# Binding an exposed strand of a bacterial PaaI family thioesterase

A methionine projects from a helix beside an exposed β-strand of the target, a bacterial PaaI family thioesterase. Helix, strand and neighbouring loops form the site addressed here by a 65-residue minibinder. All structures are computer models, and every effect on binding is predicted from them rather than measured.

Target sequence: MPRMTIADIEALMDRHFPDWRNFSTLEGLTDRELTLRMPFKTQLLRTGGTISGPAMMALADTAAYFMTLALAGPVPGAATANLDIHFLARPRPGDIIATARMLRLGRRLAVSTVELRSDGSEDVVAHATVTYALPSRDAAH

Starting binder sequence: MRIERVPYVQIIKLTRNPDGTESGSMQMIPADEAEEAVIEALREAAEDPDIEVFLFPVERPVFRN

Predicted structure:
């Protein structure tokens, strides 16, 4: 069972990263997977009319962050250590759906995979591995 | 716990691969520690036409005791 519900994650994001709602919509959360939507906006396009690599990387990073919060609990200080992405197709204008899964949740690191696809398509347009650094938590006593 | 907003540099690198696919990477480095990484990223982009680099100033919350 996740340590945070969708509502818990949204409240934490509203407090610390209030612009998150302009960028994405958290649509699903199970024990194993998180679904995040990036609504289409024209500013997401690169020259040439496809959705930009940096926009897709931001979505993957956000999905991995939410997946980390869901399983690790409220650690708003978790920070991206690394993101690597392989772009498999060039998506046309439209919403992009990120599906994140946790690969490893340790004390200091959380590693997730994220698959991105255009809404309404089963074809993966990008695949990412995202590593989050978790705040150090020493015993307080 | 207190929150401090700390400046970071986001370094995004996009690479056109020989097989026709593209790859990307991103790292976040505190701004006062980023100089070497920024210089290296800019050198890579200058030396290889298949590499494109983006640098973004961002602020990140840092939680302190």

In the starting model, the binder's second strand pairs with the exposed strand, its Glu22, Gly24 and Met26 making backbone hydrogen bonds with target Phe87, Ile85 and Leu83, respectively. Binder Ile12 rests on the projecting methionine, Met57, while residues of the first and third strands meet target His16 and nearby loops. Each trial mutates the running best, which is initially this design.

## Trial 1: I12V/S23L/M26S

I12V/S23L/M26S is predicted to strongly disfavor complex formation. Binder Ile12 originally lies against target Met57, and binder Met26 against target Asp61, Thr80 and Leu83, whereas Ser23 only grazes the target strand. The mutant cannot be placed reliably, so its contacts are unknown. Shortening both packing side chains plausibly removes buried surface, though the mutations cannot be judged separately.

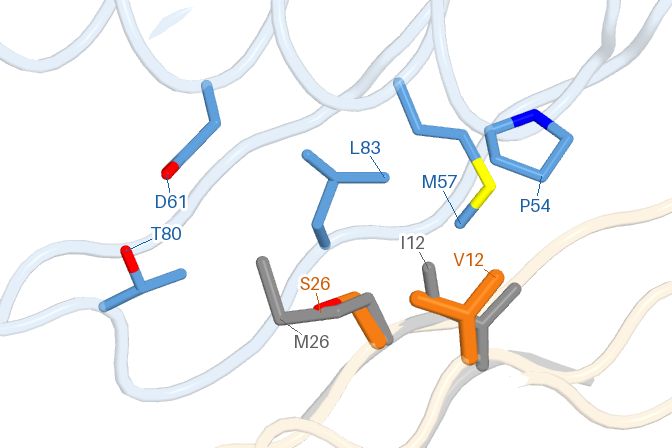
M26S and I12V, with old side chains in gray, new ones in orange, and target Pro54, Met57, Asp61, Thr80 and Leu83 in blue. These views use one predicted model apiece and draw its polar contacts as dashes; the text goes by what most predictions agree on, which may be fewer bonds.

## Trial 2: S23F/G24W/M26S

Should S23F/G24W/M26S be made, recognition of the target is expected to deteriorate sharply. All three mutations fall on the binder's pairing strand, and no dependable binding geometry emerges. Gly24 bonds to the backbone of target Ile85, where a tryptophan may find too little room. The loss of the binder's Met26 side chain is an equally possible cause.

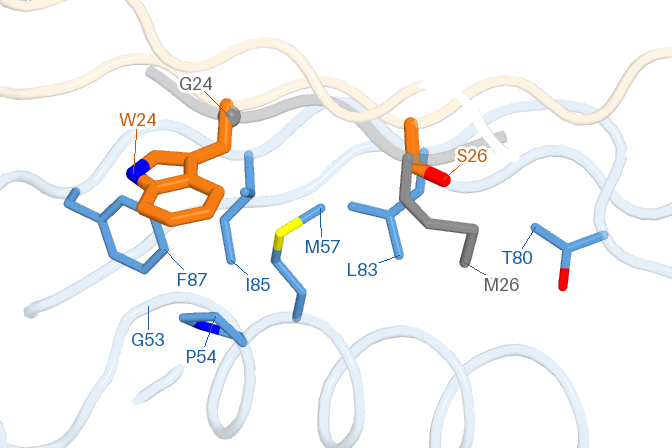
G24W and M26S near target Pro54, Met57, Leu83, Ile85 and Phe87.

## Trial 3: S25T/F56Y

For S25T/F56Y, the prediction is a large improvement, and this design becomes the running best. Binder Thr25, like the serine before it, only brushes target Met57, Leu83 and Asp84, and position 56 on the third strand has no lasting target contact with either ring.

The gains appear elsewhere. Binder Tyr8 and Met28 now lie against target Ala79, and Met28 pairs with the backbone of target Thr80, although binder Phe63 leaves target His16. A strand-favoring threonine or the new tyrosine may settle the binder's sheet and so extend the pairing, but neither is tested alone.

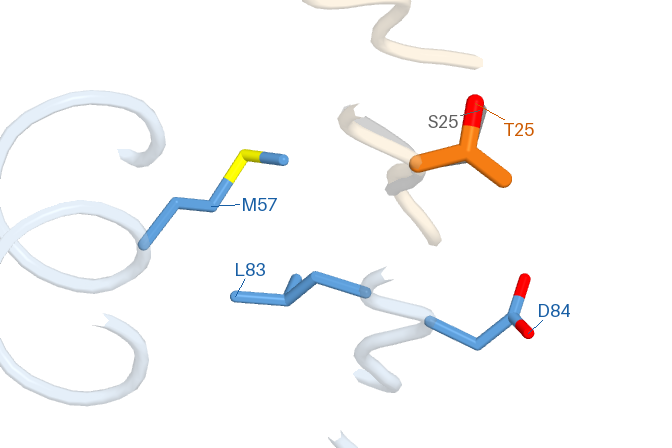
S25T beside target Met57, Leu83 and Asp84.

## Trial 4: L14E/M26D/R60L

The L14E/M26D/R60L form of the binder is predicted to grip the target far less tightly. In the running best, Leu14 covers target Pro54 and Phe87, while binder Arg60 lies along target Phe17 and Gly77 and hydrogen-bonds to the Ala78 backbone. The mutant's placement is uncertain, but carboxylates would be costly to bury at binder positions 14 and 26, especially near target Asp61, and a leucine side chain cannot donate arginine's hydrogen bond.

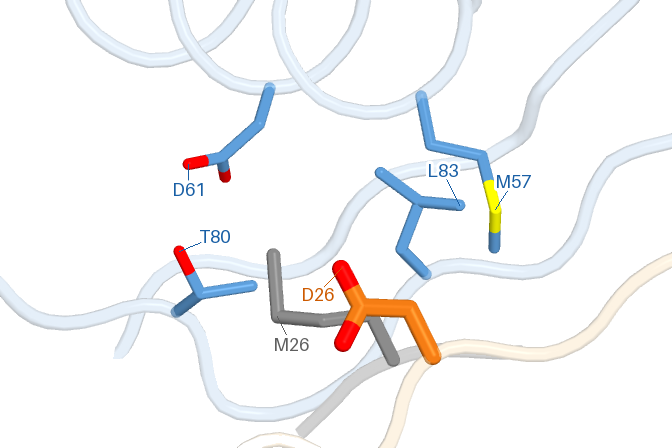
M26D with target Met57, Asp61, Thr80 and Leu83.

## Trial 5: Y8R/E22R/G24A

Y8R/E22R/G24A likely disfavors complex formation, by a large computed margin. Binder Arg22 retains the contacts with target Phe87, but Arg8 gives up the tyrosine's hold on target Ala79. Binder Ala24 keeps its backbone bond and now touches target Met57. The binder shifts, separating its Arg5, Ile12 and Leu14 from target His16, Met57 and Pro54, respectively, and new contacts with target His86 and Leu88 do not compensate. Even a methyl group at position 24 may act as a wedge.

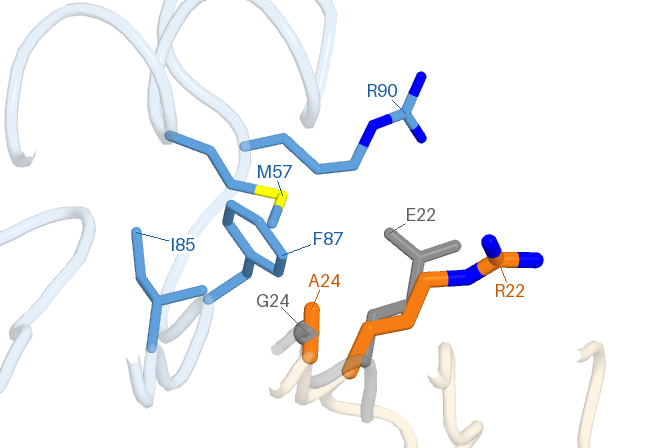
G24A and E22R with target Met57, Ile85, Phe87 and Arg90.

## Trial 6: E22Y/S23L/M26N

Should E22Y/S23L/M26N be introduced, predicted recognition falls steeply. Binder Glu22 and Met26 previously pair with target Phe87 and Leu83, and the mutant yields no trustworthy complex for comparison. Asparagine is shorter and more polar than methionine and probably covers target Leu83 poorly, although the other mutations may contribute.

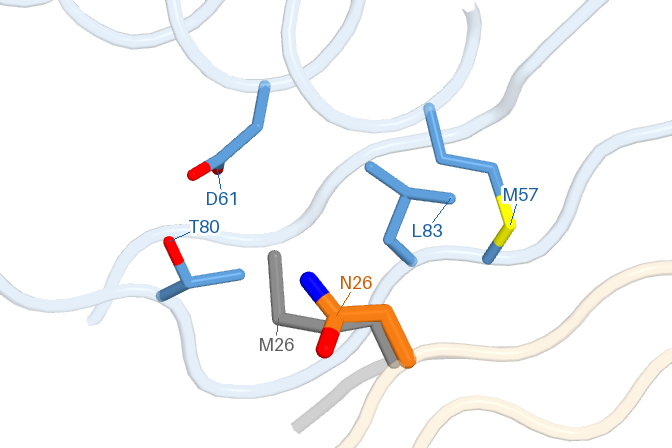
M26N among target Met57, Asp61, Thr80 and Leu83.

## Trial 7: R5W/R60S

R5W/R60S amounts to a major predicted setback. The binder's Arg5 and Arg60 hydrogen-bond to the target backbone at His16 and Ala78, respectively, and neither replacement keeps a stable contact. Binder Tyr8 and Met28 also lose target Ala79, and the backbone bond to target Thr80 disappears. Arginine seems to suit these positions because it carries hydrogen-bond donors at the end of a long, flexible chain.

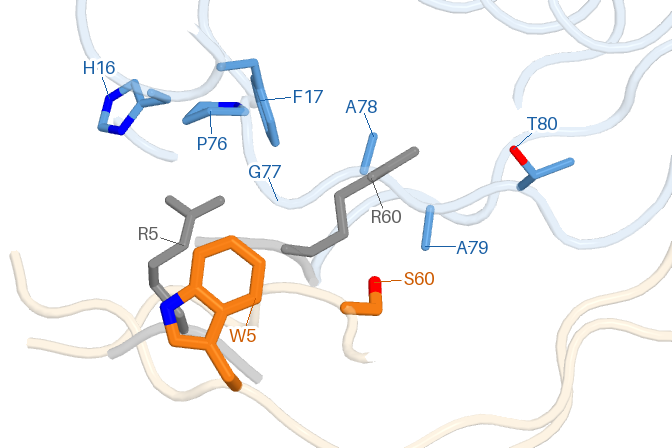
R60S and R5W with target His16, Phe17 and Pro76 through Thr80.

## Trial 8: S23T/F54L/F63E

The S23T/F54L/F63E form is expected to grip the target more tightly, and it becomes the running best. Binder Thr23 rests against target His86, which serine only skimmed. Binder Leu54 preserves the contact with target Pro54, while Glu63 relinquishes the phenylalanine's contact with target Pro76. Threonine's extra methyl group and preference for strands offer a reasonable explanation, but the gain belongs to the three mutations together.

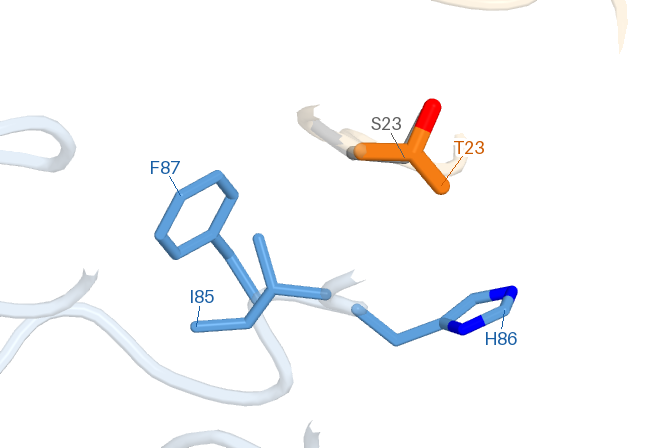
S23T opposite target Ile85, His86 and Phe87.

## Trial 9: Y8L/I12W/E59I

Y8L/I12W/E59I is computed to disfavor complex formation. Binder Trp12 reaches beyond target Met57 to Pro54 and Ala58, but Leu8 scarcely reaches target Ala79, on which the tyrosine rested. Binder position 59 remains at the fringe of target Phe17. The added contact with the helix may fail to repay the loss at Ala79, or the bulky indole may carry a cost of its own.

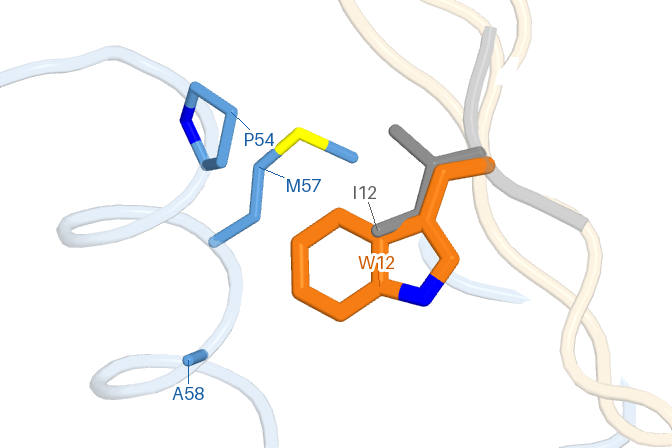
I12W against target Pro54, Met57 and Ala58.

## Trial 10: T23M/R60N

If T23M/R60N is made, recognition is predicted to deteriorate. Binder Met23 still lies on target His86. Asn60 hydrogen-bonds to the backbone of target Gly77 instead of Ala78 and lacks the arginine's packing against target Phe17 and Gly77, while binder Pro61 loses its own backbone bond to Gly77. A short polar side chain thus appears to replace only part of what arginine supplies.

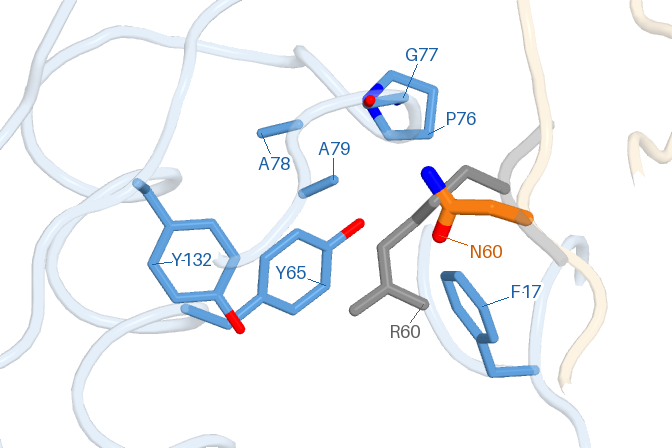
R60N with target Phe17, Tyr65, Pro76 through Ala79, and Tyr132.

## Trial 11: L14A/G24E/E40R

The computed result for L14A/G24E/E40R is a severe setback. No reliable bound arrangement is found. Alanine at binder position 14 would cover less of target Pro54 and Phe87 than leucine, and glutamate at position 24 would introduce bulk and charge near target Met57 and Ile85. Glu40, on the binder's helix, has no persistent target contact, making its replacement a less likely cause.

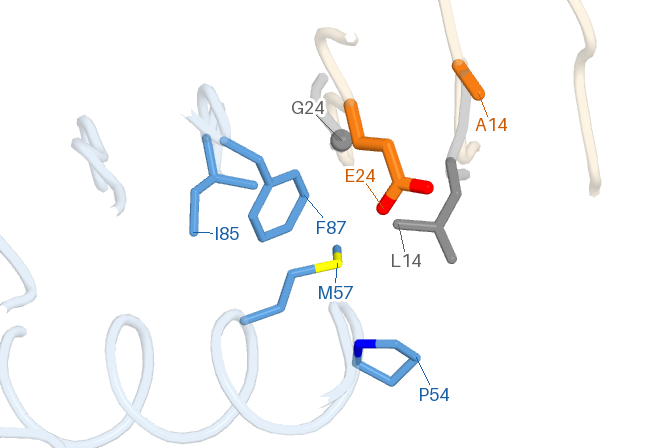
G24E and L14A near target Pro54, Met57, Ile85 and Phe87.

## Trial 12: E22M/T25S

The E22M/T25S form is predicted to grip the target about as tightly, so the running best is retained. Binder Met22 keeps the backbone bond and packing with target Phe87 but loses the salt bridge to target Arg90, suggesting that this charge pair contributes little. Binder position 25 stays marginal to the interface. Its tolerated return to serine hints that Tyr56 matters in trial 3, although the accompanying mutation prevents a firm assignment.

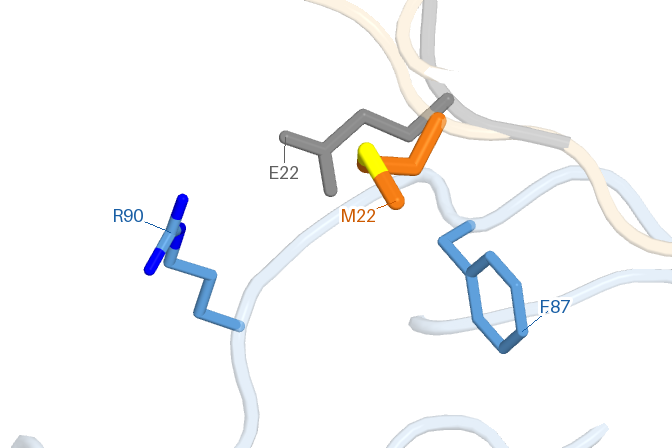
E22M beside target Phe87 and Arg90.

## Trial 13: M28T/P61T

M28T/P61T is expected to weigh heavily against complex formation. Binder Met28 lies on target Ala79 and Thr80 and pairs with the latter's backbone, whereas Thr28 merely grazes Thr80. Binder Pro61 nestles among target His16, Phe17 and Pro76 and bonds to the Gly77 backbone, but Thr61 retains only His16. The binder's Tyr8 and Arg60 also lose packing, which suggests that the contacts at this end support one another.

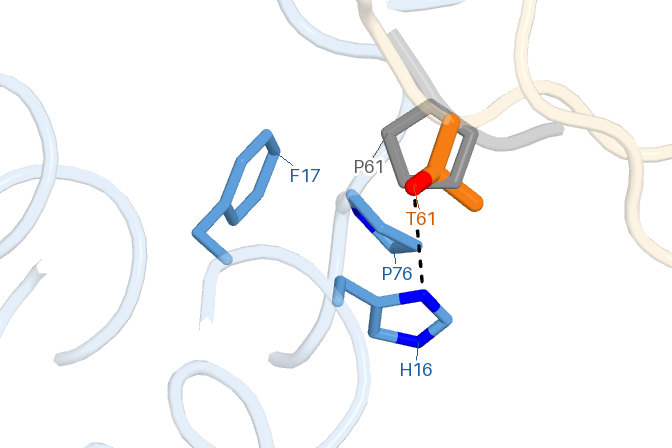
P61T with target His16, Phe17 and Pro76.

## Trial 14: I3D/R60D

Should I3D/R60D be made, modelled recognition deteriorates greatly. Binder Asp3 loses the isoleucine's contact with target His16, and Asp60 keeps none of the arginine's contacts. The binder moves, and its Tyr8, Met28 and Pro61 lose packing too. Aspartate probably fits neither position, since it offers little nonpolar surface and its carboxylate cannot donate a hydrogen bond to a backbone carbonyl.

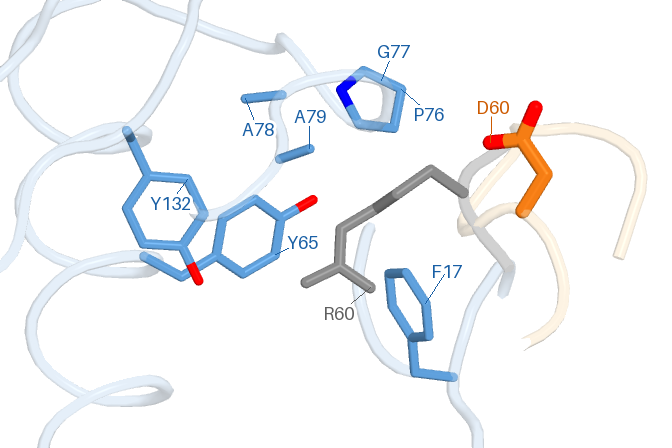
R60D near target Phe17, Tyr65, Pro76 through Ala79, and Tyr132.

## Trial 15: I12M/L54F

I12M/L54F is, by prediction, an essentially neutral change and is not carried forward. Binder Met12 adds target Pro54 and Ala58 to the existing Met57 contact, and binder Phe54 meets target Pro54 as leucine does. Both positions seem to accept more than one hydrophobic residue. As in trial 9, broader contact with the target helix brings no net predicted benefit.

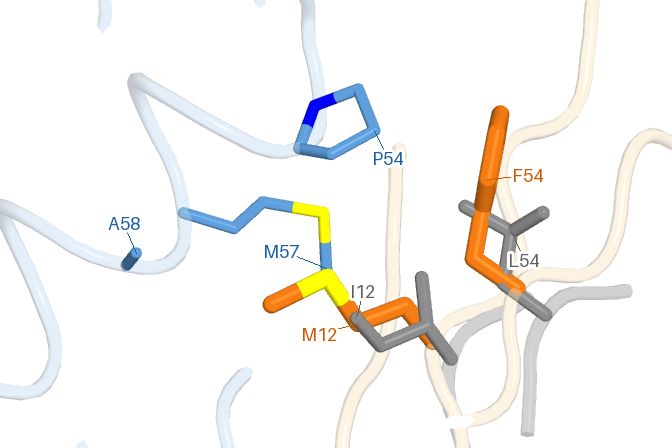
I12M and L54F facing target Pro54, Met57 and Ala58.

## Trial 16: Q27F/R60P

The Q27F/R60P form is computed to hold the target much more loosely. Binder position 27 only skims the target strand before and after, but Pro60 abandons the arginine's contacts. The binder repositions, bringing its Val62 onto target His16 while its Pro61 leaves target Pro76 and Gly77. Proline lacks arginine's reach and donors, and may also distort the third strand.

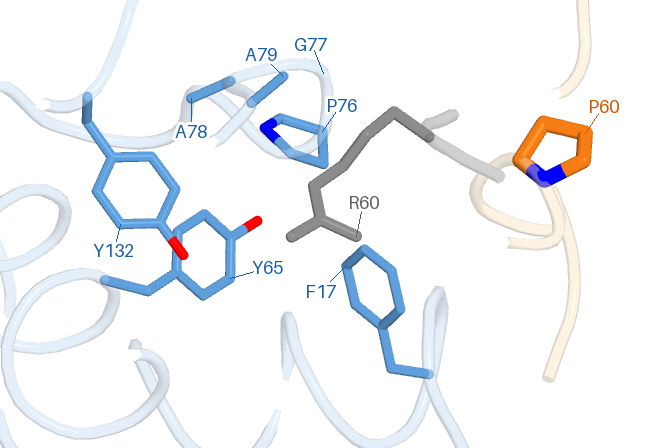
R60P alongside target Phe17, Tyr65, Pro76 through Ala79, and Tyr132.

## Trial 17: E22N/E59M/P61L

E22N/E59M/P61L is predicted to disfavor complex formation markedly. Binder Asn22 keeps target Phe87 but loses the Arg90 salt bridge, and position 59 loses its faint contact with target Phe17. Binder Leu61 has the same packing partners as proline, yet lacks the backbone bond to target Gly77. Although binder Glu63 gains contacts there, Tyr8 and Met28 detach from target Ala79. Proline's value may therefore lie in the backbone shape it imposes.

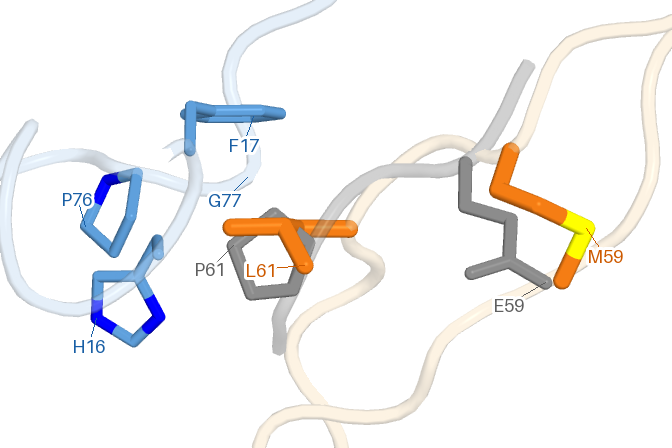
P61L and E59M with target His16, Phe17, Pro76 and Gly77.

## Trial 18: R5M/E22D/M26H

With R5M/E22D/M26H in place, recognition is expected to deteriorate substantially. Binder Asp22 preserves the glutamate's contacts, but Met5 cannot form the arginine's hydrogen bond to target His16. Binder His26 retains target Asp61 and Leu83 while losing Thr80, and the binder's Tyr8 and Met28 lose contacts with target Ala79 and Thr80. A rigid, polar imidazole may fit less well than methionine, though the missing Arg5 could matter as much.

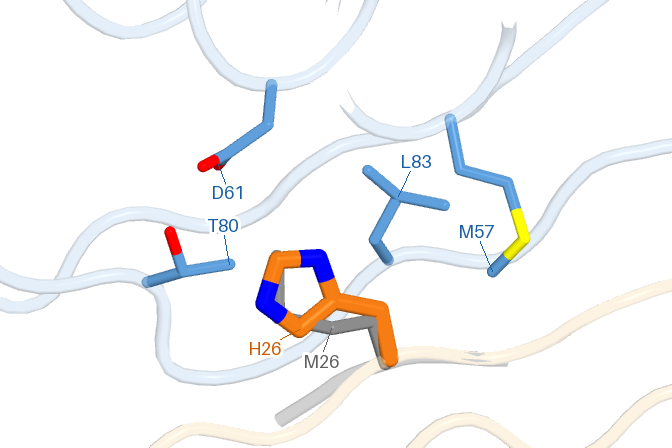
M26H among target Met57, Asp61, Thr80 and Leu83.

## The design carrying S23T/S25T/F54L/F56Y/F63E

The overall best is the design from trial 8, which also carries the mutations of trial 3. It is predicted to bind far better than the starting design, and its interface is modelled with confidence.

Final binder sequence: MRIERVPYVQIIKLTRNPDGTETGTMQMIPADEAEEAVIEALREAAEDPDIEVLLYPVERPVERN

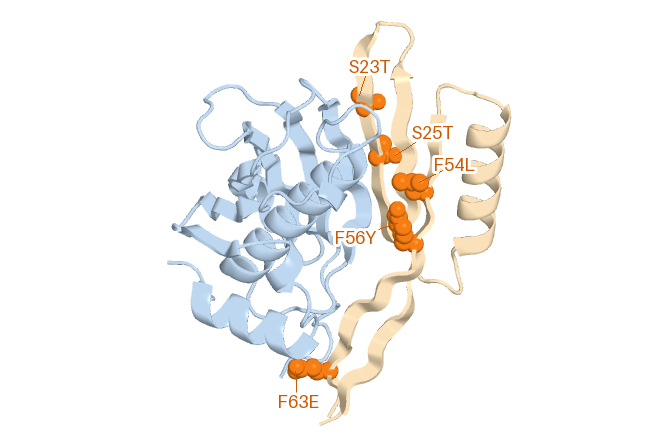
The final complex, with the target in pale blue, the binder in pale orange and side chains that differ from the start as orange spheres.

## What the target asks of a binder

The predictions favor extended strand pairing, from binder position 22 at target Phe87 to position 28 at target Thr80. Along the binder strand, the preferred designs have threonine at 23 against target His86, glycine at 24 where space appears tight, and long, nonpolar methionines at 26 and 28. Position 22 seems to need its backbone bond and packing more than its charge.

Beside this strand, the models favor hydrophobic binder residues at 12, 14 and 54 over target Pro54 and Met57, with some latitude at 12 and 54. Around target His16, Phe17 and Pro76 through Ala79, they favor the binder's Ile3 and Tyr8 for packing, Pro61 for backbone shape, and Arg5 and Arg60 for hydrogen bonds to the target backbone.

Because the mutations come in groups, these assignments remain inferences. Taken together, the predictions argue against a side chain at binder position 24, short or polar residues at 14, 26 and 28, replacement of Arg60 or Pro61, and bulk added at 12 merely to enlarge the interface.